The target was a bacterial helix-turn-helix domain-containing protein.

Target sequence: MKTAIESPQAKAERLLMAMFPDKDDLKKLTASNRSHEKMDLLRQTIAQLIIEGIPTAVIARILKTGQATIQYHARWLEKNGRIVKPSRFAHWIDAREV

Starting nanobody, numbered sequentially along the chain: QVQLQESGGGLVQSGGSLRLSCAASRNFFFLFKMGWYRQAPGNQRELVASITLAGRKKYVDSVKGRFTISRDIAENTVYLQMNSLNPEDTAVYYCKGERVTAAGTDIYWGKGTQVTVSS

A model of the two together, with the target as the first chain:
């Protein structure tokens, strides 16, 4: 069986739908409140998309936010040992996989 | 390597309360659904309660109003507050974690913790 190559945007959308099957839950990611719970939810969602290899520009587009915001959360995750770049030219991966 | 660690089980009298906890390691920040299952001797393992990353909760009918699931997203920890316990709640309680990946859903189980409710 031949495997079709999925675009980064299609992959990100499929991952989001798996994480948030109810559209009302997906709206929590873009809610205006800045509660700790919302920030934790957003950061964990960004982390999952990053470790699946989704480019930060695509993540920003799908979540309807700025790339600087995504980079901020990626840096936070890296500083806190949740993701790592195995080399300076590589994507972030789950820290457990190094 | 995924590890889930349950705690809080034990022996309690009917009408009493217990609080179960289950922690994933810090590196499992990415568990998107967690839950509690239980298995009494001679029975199949059954869902007790689950909670999604977004906070959406489900309960089996027999525990509604008595049990409350909650979690701490930052600590990858799930809790089960069990009130008004009765002997029918006696079982081994297992923590389950689910991780969504591009390849599908990875499922993780804890070792279980015994809950015994005496009459």
């Amino acid at each position: 069986m031949k495997t079709a190559i999925e675009s980064p945007q299609a992959k990100a959308e499929r991952l989001l739908m798996a994480m948030f099957p109810d559209k009302d839950d997906l709206k929590k990611l873009t809610a205006s409140n800045r509660s700790h719970e919302k920030m934790d939810l957003l950061r964990q969602t960004i982390a999952q998309l990053i470790i699946e290899g989704i480019p930060t520009a695509v993540i920003a587009r799908i979540l309807k936010t700025g790339q600087a915001t995504i980079q901020y959360h990626a840096r936070w995750l890296e500083k806190n040992g949740r993701i790592v770049k195995p080399s300076r030219f590589a994507h972030w991966i789950d820290a457990r996989e190094v | 390597q995924v590890q889930l660690q349950e705690s809080g089980g034990g022996l309690v009298q009917s009408g009493g309360s217990l609080r179960l906890s289950c922690a994933a390691s810090r590196n499992f920040f990415f568990l998107f659904k967690m839950g509690w299952y239980r298995q009494a001797p001679g029975n199949q393992r059954e869902l007790v309660a689950s909670i999604t990353l977004a906070g959406r909760k489900k309960y089996v009918d027999s525990v509604k109003g008595r049990f409350t699931i909650s979690r701490d997203i930052a600590e990858n920890t799930v809790y089960l507050q069990m009130n008004s316990l009765n002997p029918e709640d006696t079982a081994v309680y297992y923590c389950k974690g689910e991780r969504v990946t591009a390849a599908g859903t990875d499922i993780y189980w804890g070792k279980g913790t015994q809950v015994t409710v005496s009459s």

All structures and binding effects described here were computed, not measured.

## Design 1: L31I/F32N

With L31I/F32N made, binding was predicted to be better than at the start. In the binder's CDR1, Phe32 had rested against target Met19 and Gln48, whereas Asn32 hydrogen-bonded to Gln48, which binder Phe30 now also reached. Position 31 had no steady contact either way. The amide pairing plausibly helped, though neither replacement was tested alone. This design became the current lead.

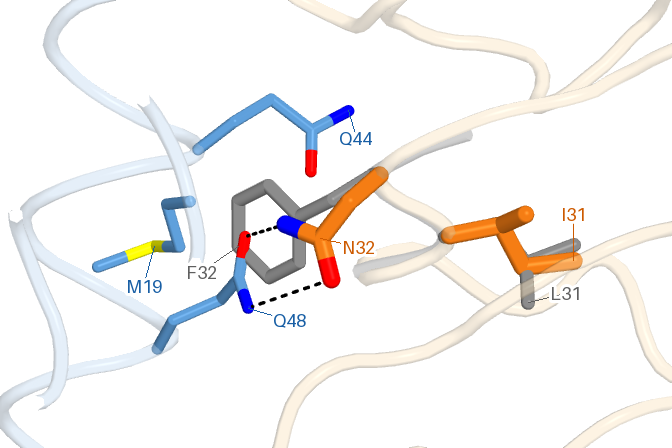
F32N and L31I near target Met19, Gln44 and Gln48, with old side chains gray, new ones orange and target residues blue. The close-ups each come from a single predicted structure, whose polar contacts are dashed; the text follows the consensus of the predictions, so the two can differ.

## Design 2: F29Y/R99F

The binder was altered by F29Y/R99F, and its predicted grip stayed about the same. Binder Phe29 had lain against target Gln44, Ala47, Leu77 and Arg82, while Tyr29 only grazed the surface. Phe99 lost the faint CDR3 contacts of Arg99. The pose shifted, and new links from binder Ser25 and Arg26 to target Arg96 and Glu97 may have compensated. The current lead was kept.

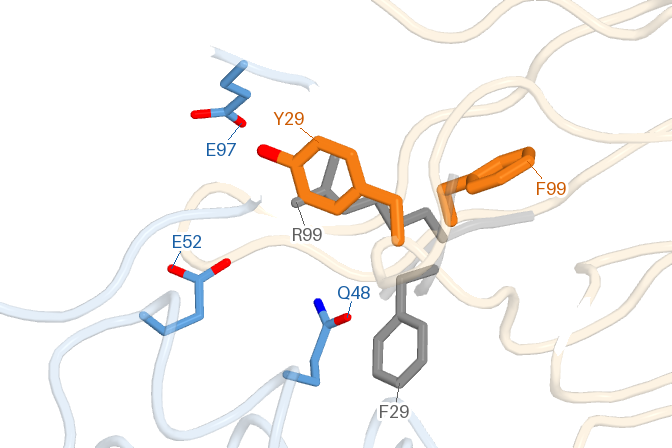
F29Y/R99F near target Gln48, Glu52 and Glu97, with the old binder laid onto the new pose.

## Design 3: F29L/R56V

As modelled, F29L/R56V was a loss for binding and was dropped. Binder Leu29 kept none of Phe29's contacts. In CDR2, Arg56 had formed salt bridges with target Asp22 and Asp25, but Val56 merely leaned on Asp25. Losing the positive charge beside this acidic patch was a likely cost, although both replacements may have contributed.

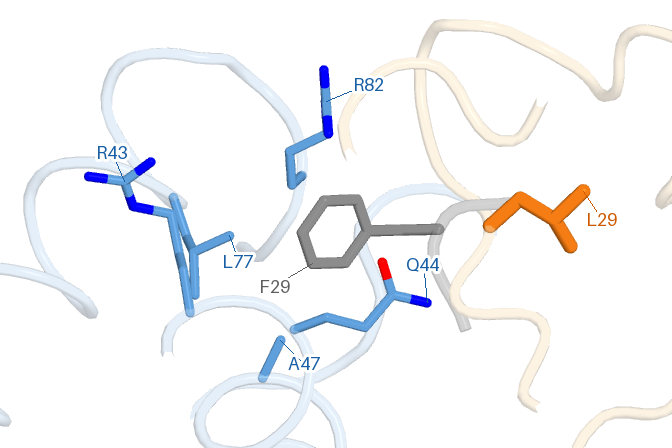
F29L beside target Gln44, Ala47, Leu77 and Arg82.

## Design 4: F29H/R99F

The takeaway for F29H/R99F was that predicted binding held steady. Binder His29 gave up Phe29's packing and only brushed target Asp94 and Glu97, and Phe99 found no lasting partner. New hydrogen bonds from binder Asn27 to target Asp94 and Arg96 perhaps offset the loss. The current lead did not change.

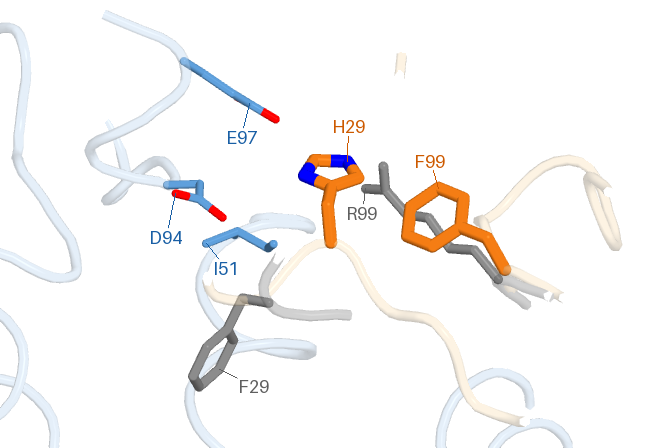
F29H/R99F near target Ile51, Asp94 and Glu97, with the old binder superimposed on the new pose.

## Design 5: F30M

Following F30M, the binder was expected to bind more tightly. Its Met30 kept the ring's contacts with target Ala47, Gln48 and Ile51 and exchanged Asp94 for Gln44. A backbone hydrogen bond appeared between binder Asn27 and target Arg96, while one between binder Ala74 and target Arg82 disappeared. A flexible hydrophobic chain may have fitted the helix better in this version of CDR1. The design became the current lead.

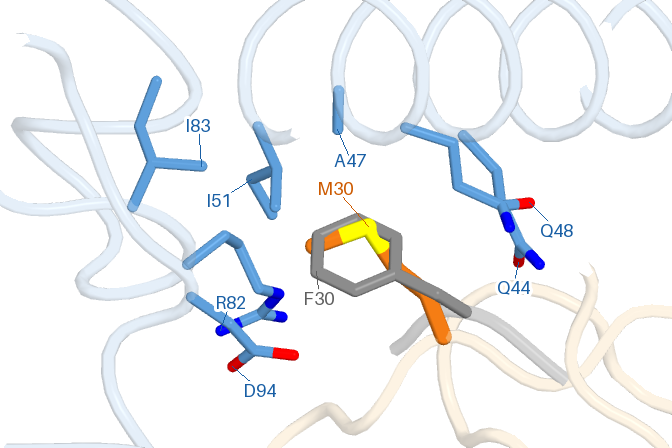
F30M among target Gln44, Ala47, Gln48, Ile51 and Asp94.

## Design 6: N32W

With N32W made, binding was predicted to be far poorer. Binder Trp32 reached target Met19 and Pro21 but gave up Asn32's hydrogen bond to Gln48. Binder Ile31 also lost its backbone bond to target Gln44, and Arg99 its salt bridge to target Glu97. The bulky ring apparently disturbed polar contacts worth more than its new packing, and it was not kept.

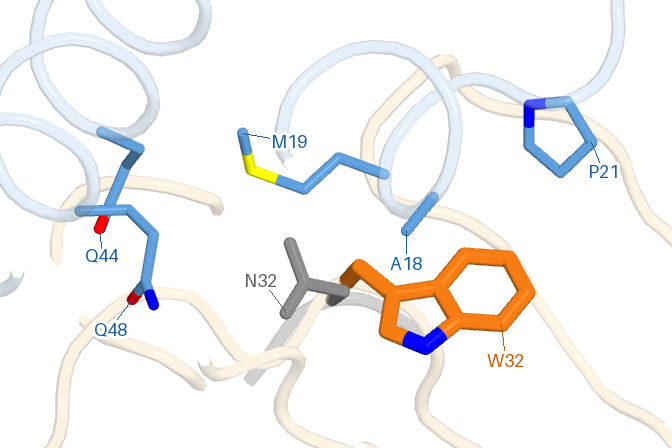
N32W near target Met19, Pro21, Gln44 and Gln48.

## Design 7: N27Q/L53G/R56I/T101S

The binder was altered by N27Q/L53G/R56I/T101S, which greatly loosened its modelled grip. Binder Leu53 had covered target Phe20, Leu41 and Gln44, whereas Gly53 scarcely reached Leu41. Ile56 could not reproduce the salt bridges to target Asp22 and Asp25, Gln27 lost the backbone bond to target Arg96, and position 101 remained peripheral. Stripping both packing and charge from CDR2 probably hurt most. The current lead stood.

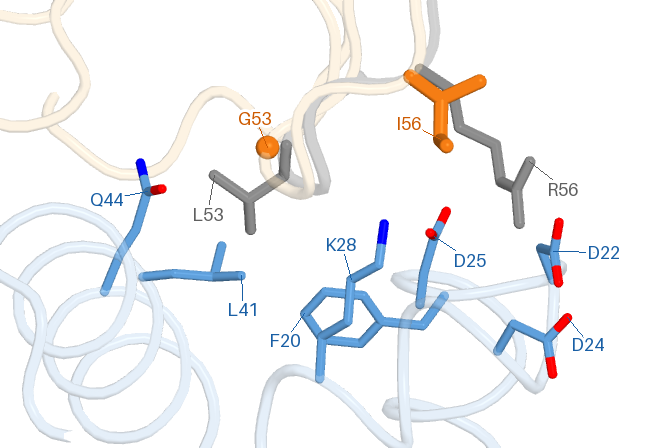
R56I and L53G near target Phe20, Asp22, Asp25 and Leu41.

## Design 8: N27D/M30Q/L53W/A54R

By prediction, N27D/M30Q/L53W/A54R was a large loss for binding and was discarded. The binder could not be placed reliably, so its new contacts were unknown. In the current lead, Ala54 sat close against target Phe20 and Asp25, with its backbone bonded to Lys28. An arginine there might have met crowding and repulsion, but no single replacement could be blamed.

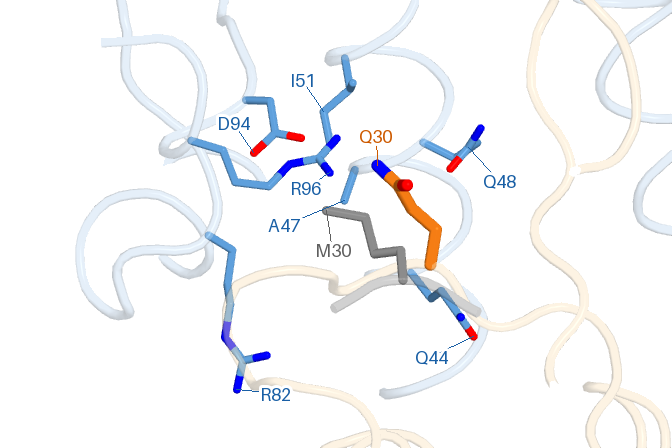
M30Q with target Gln44, Ala47, Gln48 and Ile51.

## Design 9: T105I

For T105I, the upshot was that computed binding held steady. Neither threonine nor isoleucine at this CDR3 position made a lasting contact with the target, which probably explained why the change in polarity mattered so little. The replacement was not carried forward.

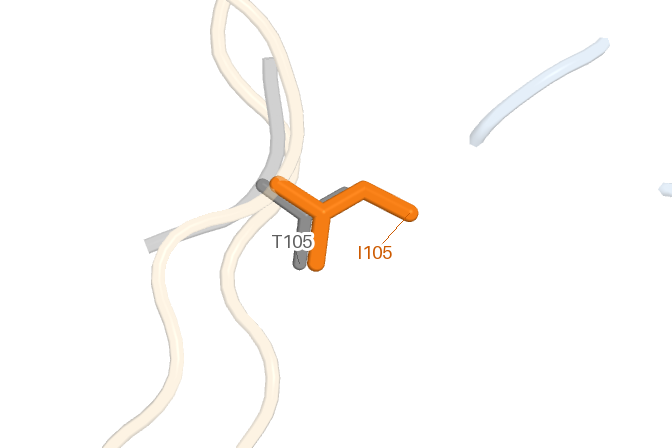
T105I, with no target residue close enough to be drawn.

## Design 10: F28Y/M30L/N32F/A54S

Following F28Y/M30L/N32F/A54S, the binder was expected to bind far less tightly. Its Tyr28 still met target Arg96 but lost the backbone bond there and the contact with Arg82. Leu30 only skimmed the target helix, and Phe32 lost the hydrogen bond to target Gln48. Ser54 added a bond to target Asp25, seemingly too little to offset a disengaged CDR1. The current lead was retained.

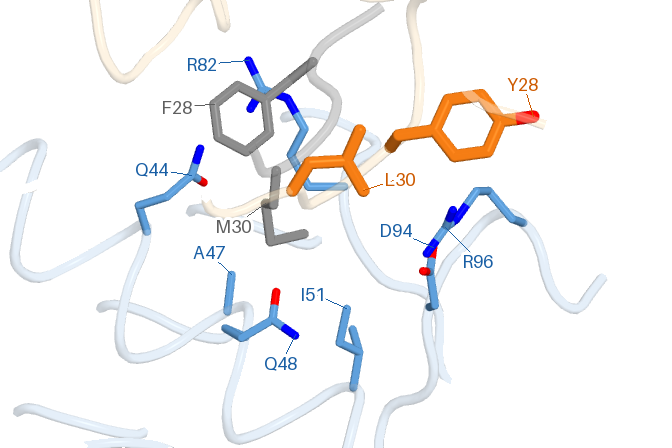
M30L and F28Y near target Gln44, Gln48, Arg82 and Arg96.

## Design 11: F28Y/I31F/N32F/R56K

With F28Y/I31F/N32F/R56K made, binding was predicted to be much poorer. Binder Tyr28, Phe31 and Phe32 lost their predecessors' hydrogen bonds to target Arg96, Gln44 and Gln48, respectively, although Phe32 touched Met19. Binder Lys56 paired with target Asp22 but no longer Asp25, suggesting that arginine's broad charged group spanned the patch better. The individual costs could not be separated, and nothing was kept.

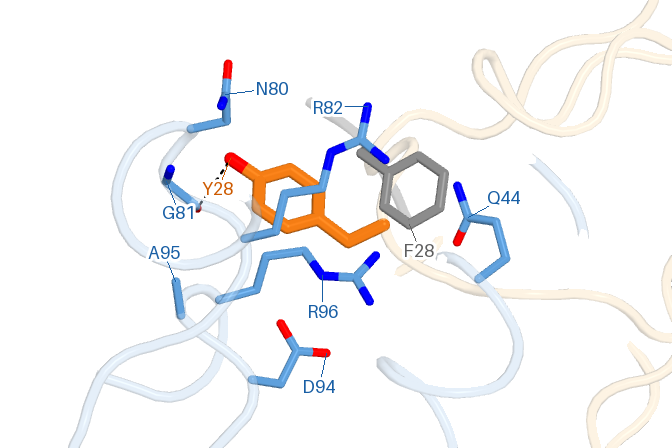
F28Y near target Arg82, Asp94 and Arg96.

## Design 12: N27V/M30F/T52S/D106L

The binder was altered by N27V/M30F/T52S/D106L, and its predicted grip tightened. Binder Phe30 kept Met30's helix contacts and extended to target Arg82, Ile83 and Asp94. Val27 lost the backbone bond to target Arg96, Ser52 lightly touched target Asp25, and Leu106 made no steady contact. Since methionine had beaten phenylalanine in design 5, the ring's broader fit may have depended on the accompanying replacements. All four passed into the current lead.

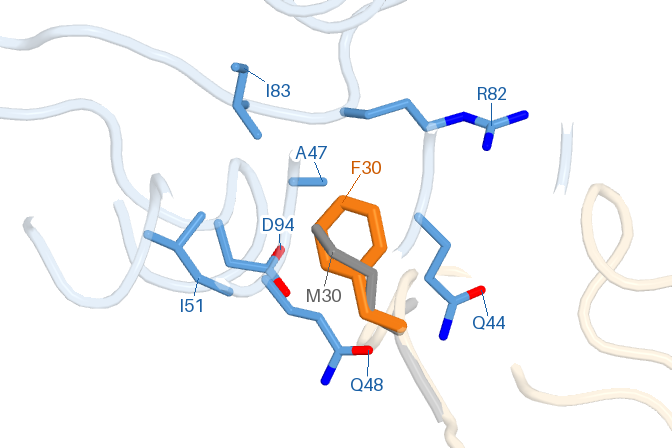
M30F among target Gln44, Ala47, Gln48, Ile51, Arg82, Ile83 and Asp94.

## Design 13: F30T/L53M

As computed, F30T/L53M was a loss for binding and was set aside. Binder Thr30 hydrogen-bonded to target Gln44 in place of Phe30's broad packing. Met53 preserved Leu53's contacts and added target Thr45. The small polar side chain at position 30 was therefore the likelier cause.

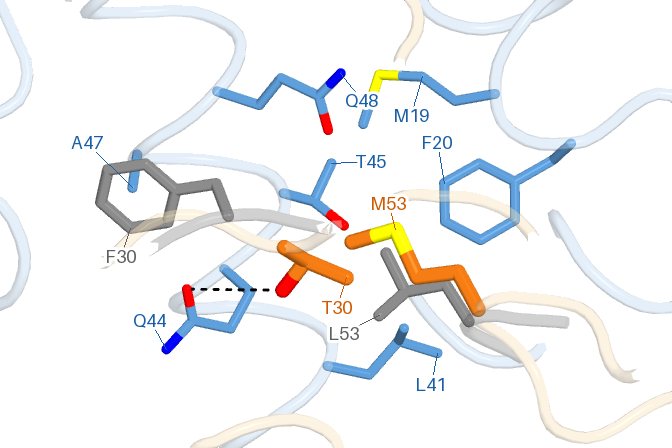
L53M and F30T near target Phe20, Leu41, Gln44, Thr45 and Gln48.

## Design 14: R99L/T101Y

The takeaway for R99L/T101Y was that predicted binding deteriorated sharply. Binder Arg99 had formed salt bridges with target Asp94 and Glu97, which leucine could not make. Tyr101, like threonine, only grazed target Leu15 and Glu52. Removing Arg99 had been tolerated in designs 2 and 4, but it was hardly engaged then, so its value probably depended on those bridges forming. The current lead stayed.

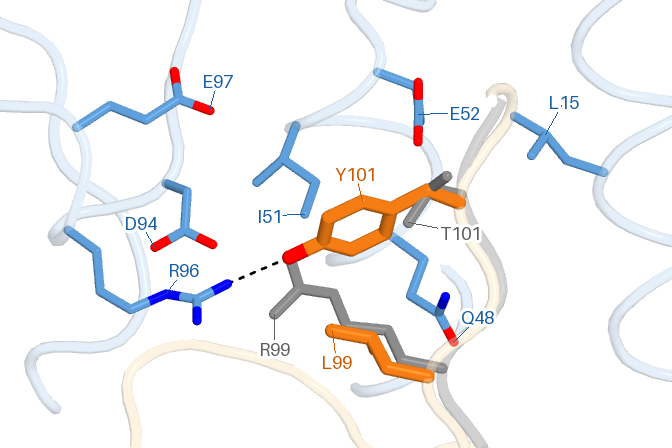
T101Y and R99L near target Leu15, Glu52, Asp94 and Glu97.

## Design 15: F30P

Following F30P, the binder was expected to bind much less tightly. Of the ring's contacts, Pro30 retained only target Gln44 and Gln48, and binder Ile31 lost its backbone bond to Gln44. Proline offered less surface and may also have bent CDR1 unfavorably. It was not adopted.

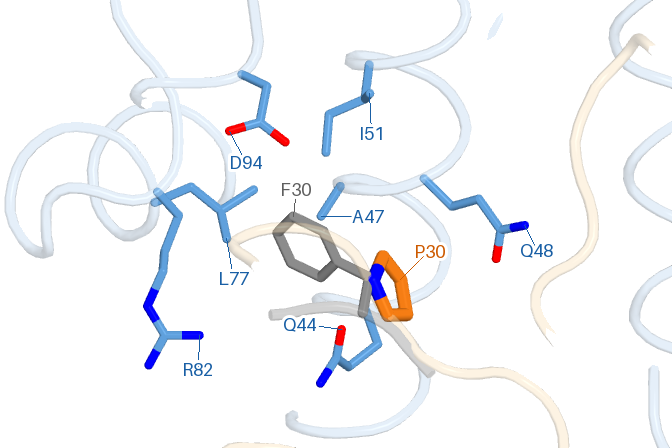
F30P near target Gln44, Ala47, Gln48 and Ile51.

## Design 16: V100E

With V100E made, predicted binding was far poorer, and the current lead stood. Binder Glu100 kept valine's packing against target Ala18 and Met19 and its backbone bond to Gln48. Only the contact of binder Phe30 with target Ile83 was lost, so contacts explained little. A plausible cause was the cost of pulling a carboxylate out of water onto a nonpolar patch.

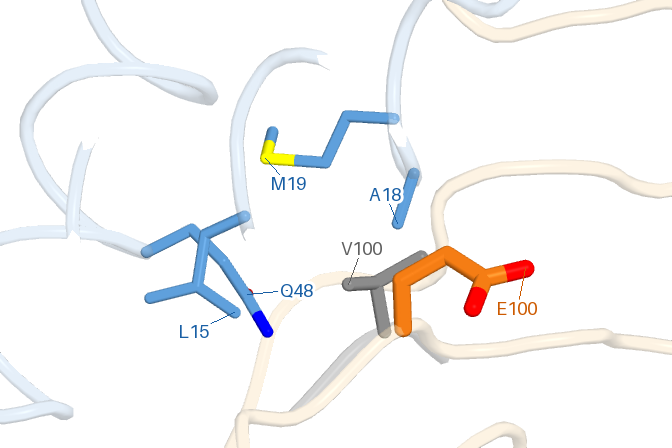
V100E beside target Leu15, Ala18, Met19 and Gln48.

## Design 17: R26K/F28K

The binder was altered by R26K/F28K, and its modelled grip loosened. Binder Arg26 had lain against target Arg96 and made a backbone bond to it, and Lys26 did neither. Position 28 made only glancing contacts before and after. Binder Arg99 now sat near the like charge of target Arg96, which may have added to the cost. Neither replacement was kept.

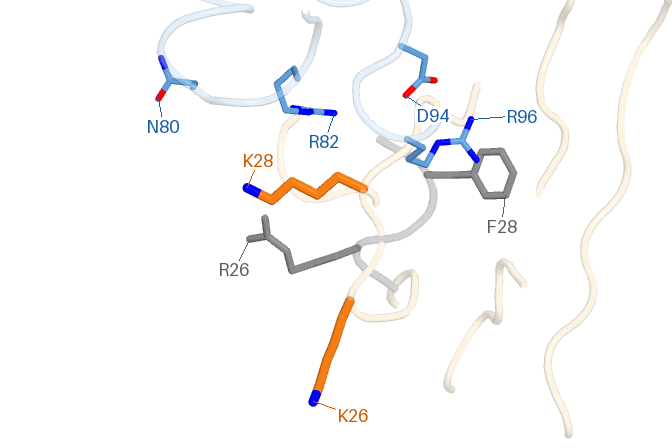
F28K and R26K near target Asn80, Arg82, Asp94 and Arg96.

## Design 18: R26F/A102K

As modelled, R26F/A102K was a loss for binding and was dropped. Binder Phe26 kept the backbone bond to target Arg96 but lost the packing. Lys102 preserved Ala102's backbone bonds to target Arg14 and Glu52 and added contact with Lys11 and Glu52. It also brought a positive charge next to target Lys11, so repulsion may have contributed.

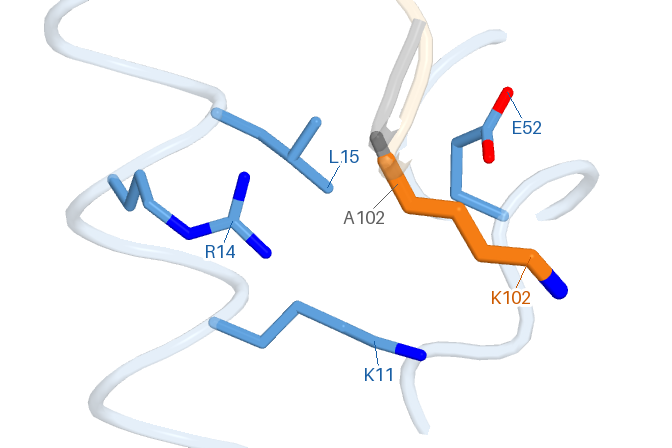
A102K beside target Lys11, Arg14, Leu15 and Glu52.

## Design 19: V27N/F30L/I31L/V100I

For V27N/F30L/I31L/V100I, the upshot was that predicted binding deteriorated. Binder Leu30 covered only target Ala47, Gln48 and Ile51, while Ile100 kept valine's packing but lost the backbone bond to Gln48. Asn27 remained marginal, and Leu31 retained the backbone bond to target Gln44. Positions 30 and 100 thus seemed the likelier causes, and the current lead was kept.

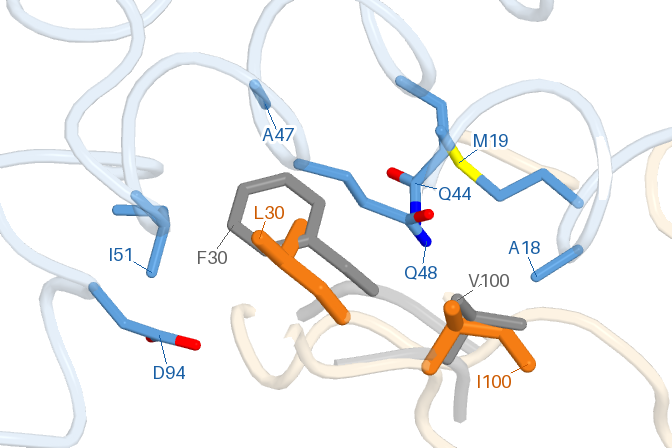
F30L and V100I near target Ala18, Met19, Ala47, Gln48 and Ile51.

## What the predictions favored

Design 12 was the best overall, with a confidently modelled interface and far better predicted binding than the start. It carried N27V/L31I/F32N/T52S/D106L, position 30 having returned to phenylalanine.

Final sequence: QVQLQESGGGLVQSGGSLRLSCAASRVFFFINKMGWYRQAPGNQRELVASISLAGRKKYVDSVKGRFTISRDIAENTVYLQMNSLNPEDTAVYYCKGERVTAAGTLIYWGKGTQVTVSS

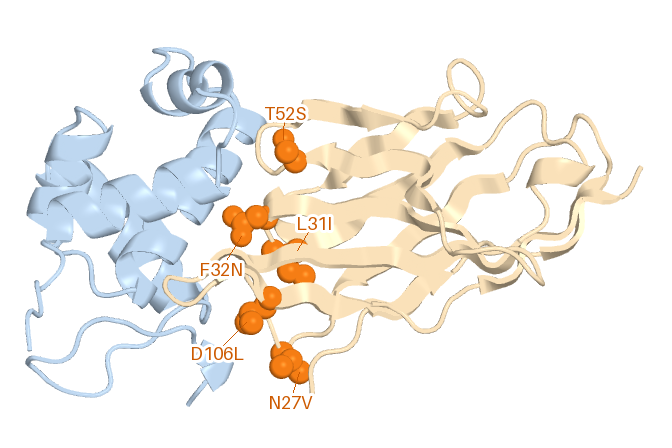
The whole final complex, with the target pale blue, the binder pale orange and side chains that differ from the start as orange spheres.

In CDR1, the predictions favored a large hydrophobic side chain at position 30, phenylalanine or methionine depending on context, against the target helix from Gln44 to Ile51. Beside it, they favored a small amide at 32 to bond with target Gln48 and a backbone at 31 placed to bond with Gln44. Binder Arg26 appeared useful against target Arg96.

In CDR2, the best design had hydrophobic Leu53 on target Phe20 and Leu41, compact Ala54 near target Lys28, and Arg56 bridging target Asp22 and Asp25. In CDR3, it had Arg99 paired with target Asp94 and Glu97, nonpolar Val100 on target Ala18 and Met19, and small, neutral Ala102 bonding through its backbone to target Arg14 and Glu52.

Single replacements gave the clearest predicted warnings: avoid proline at binder position 30, tryptophan at 32 and glutamate at 100. Combined replacements argued less directly against leucine or polar residues at 30, phenylalanine at 32, glycine at 53, lysine at 102, and removing an arginine engaged with either of the target's acidic patches.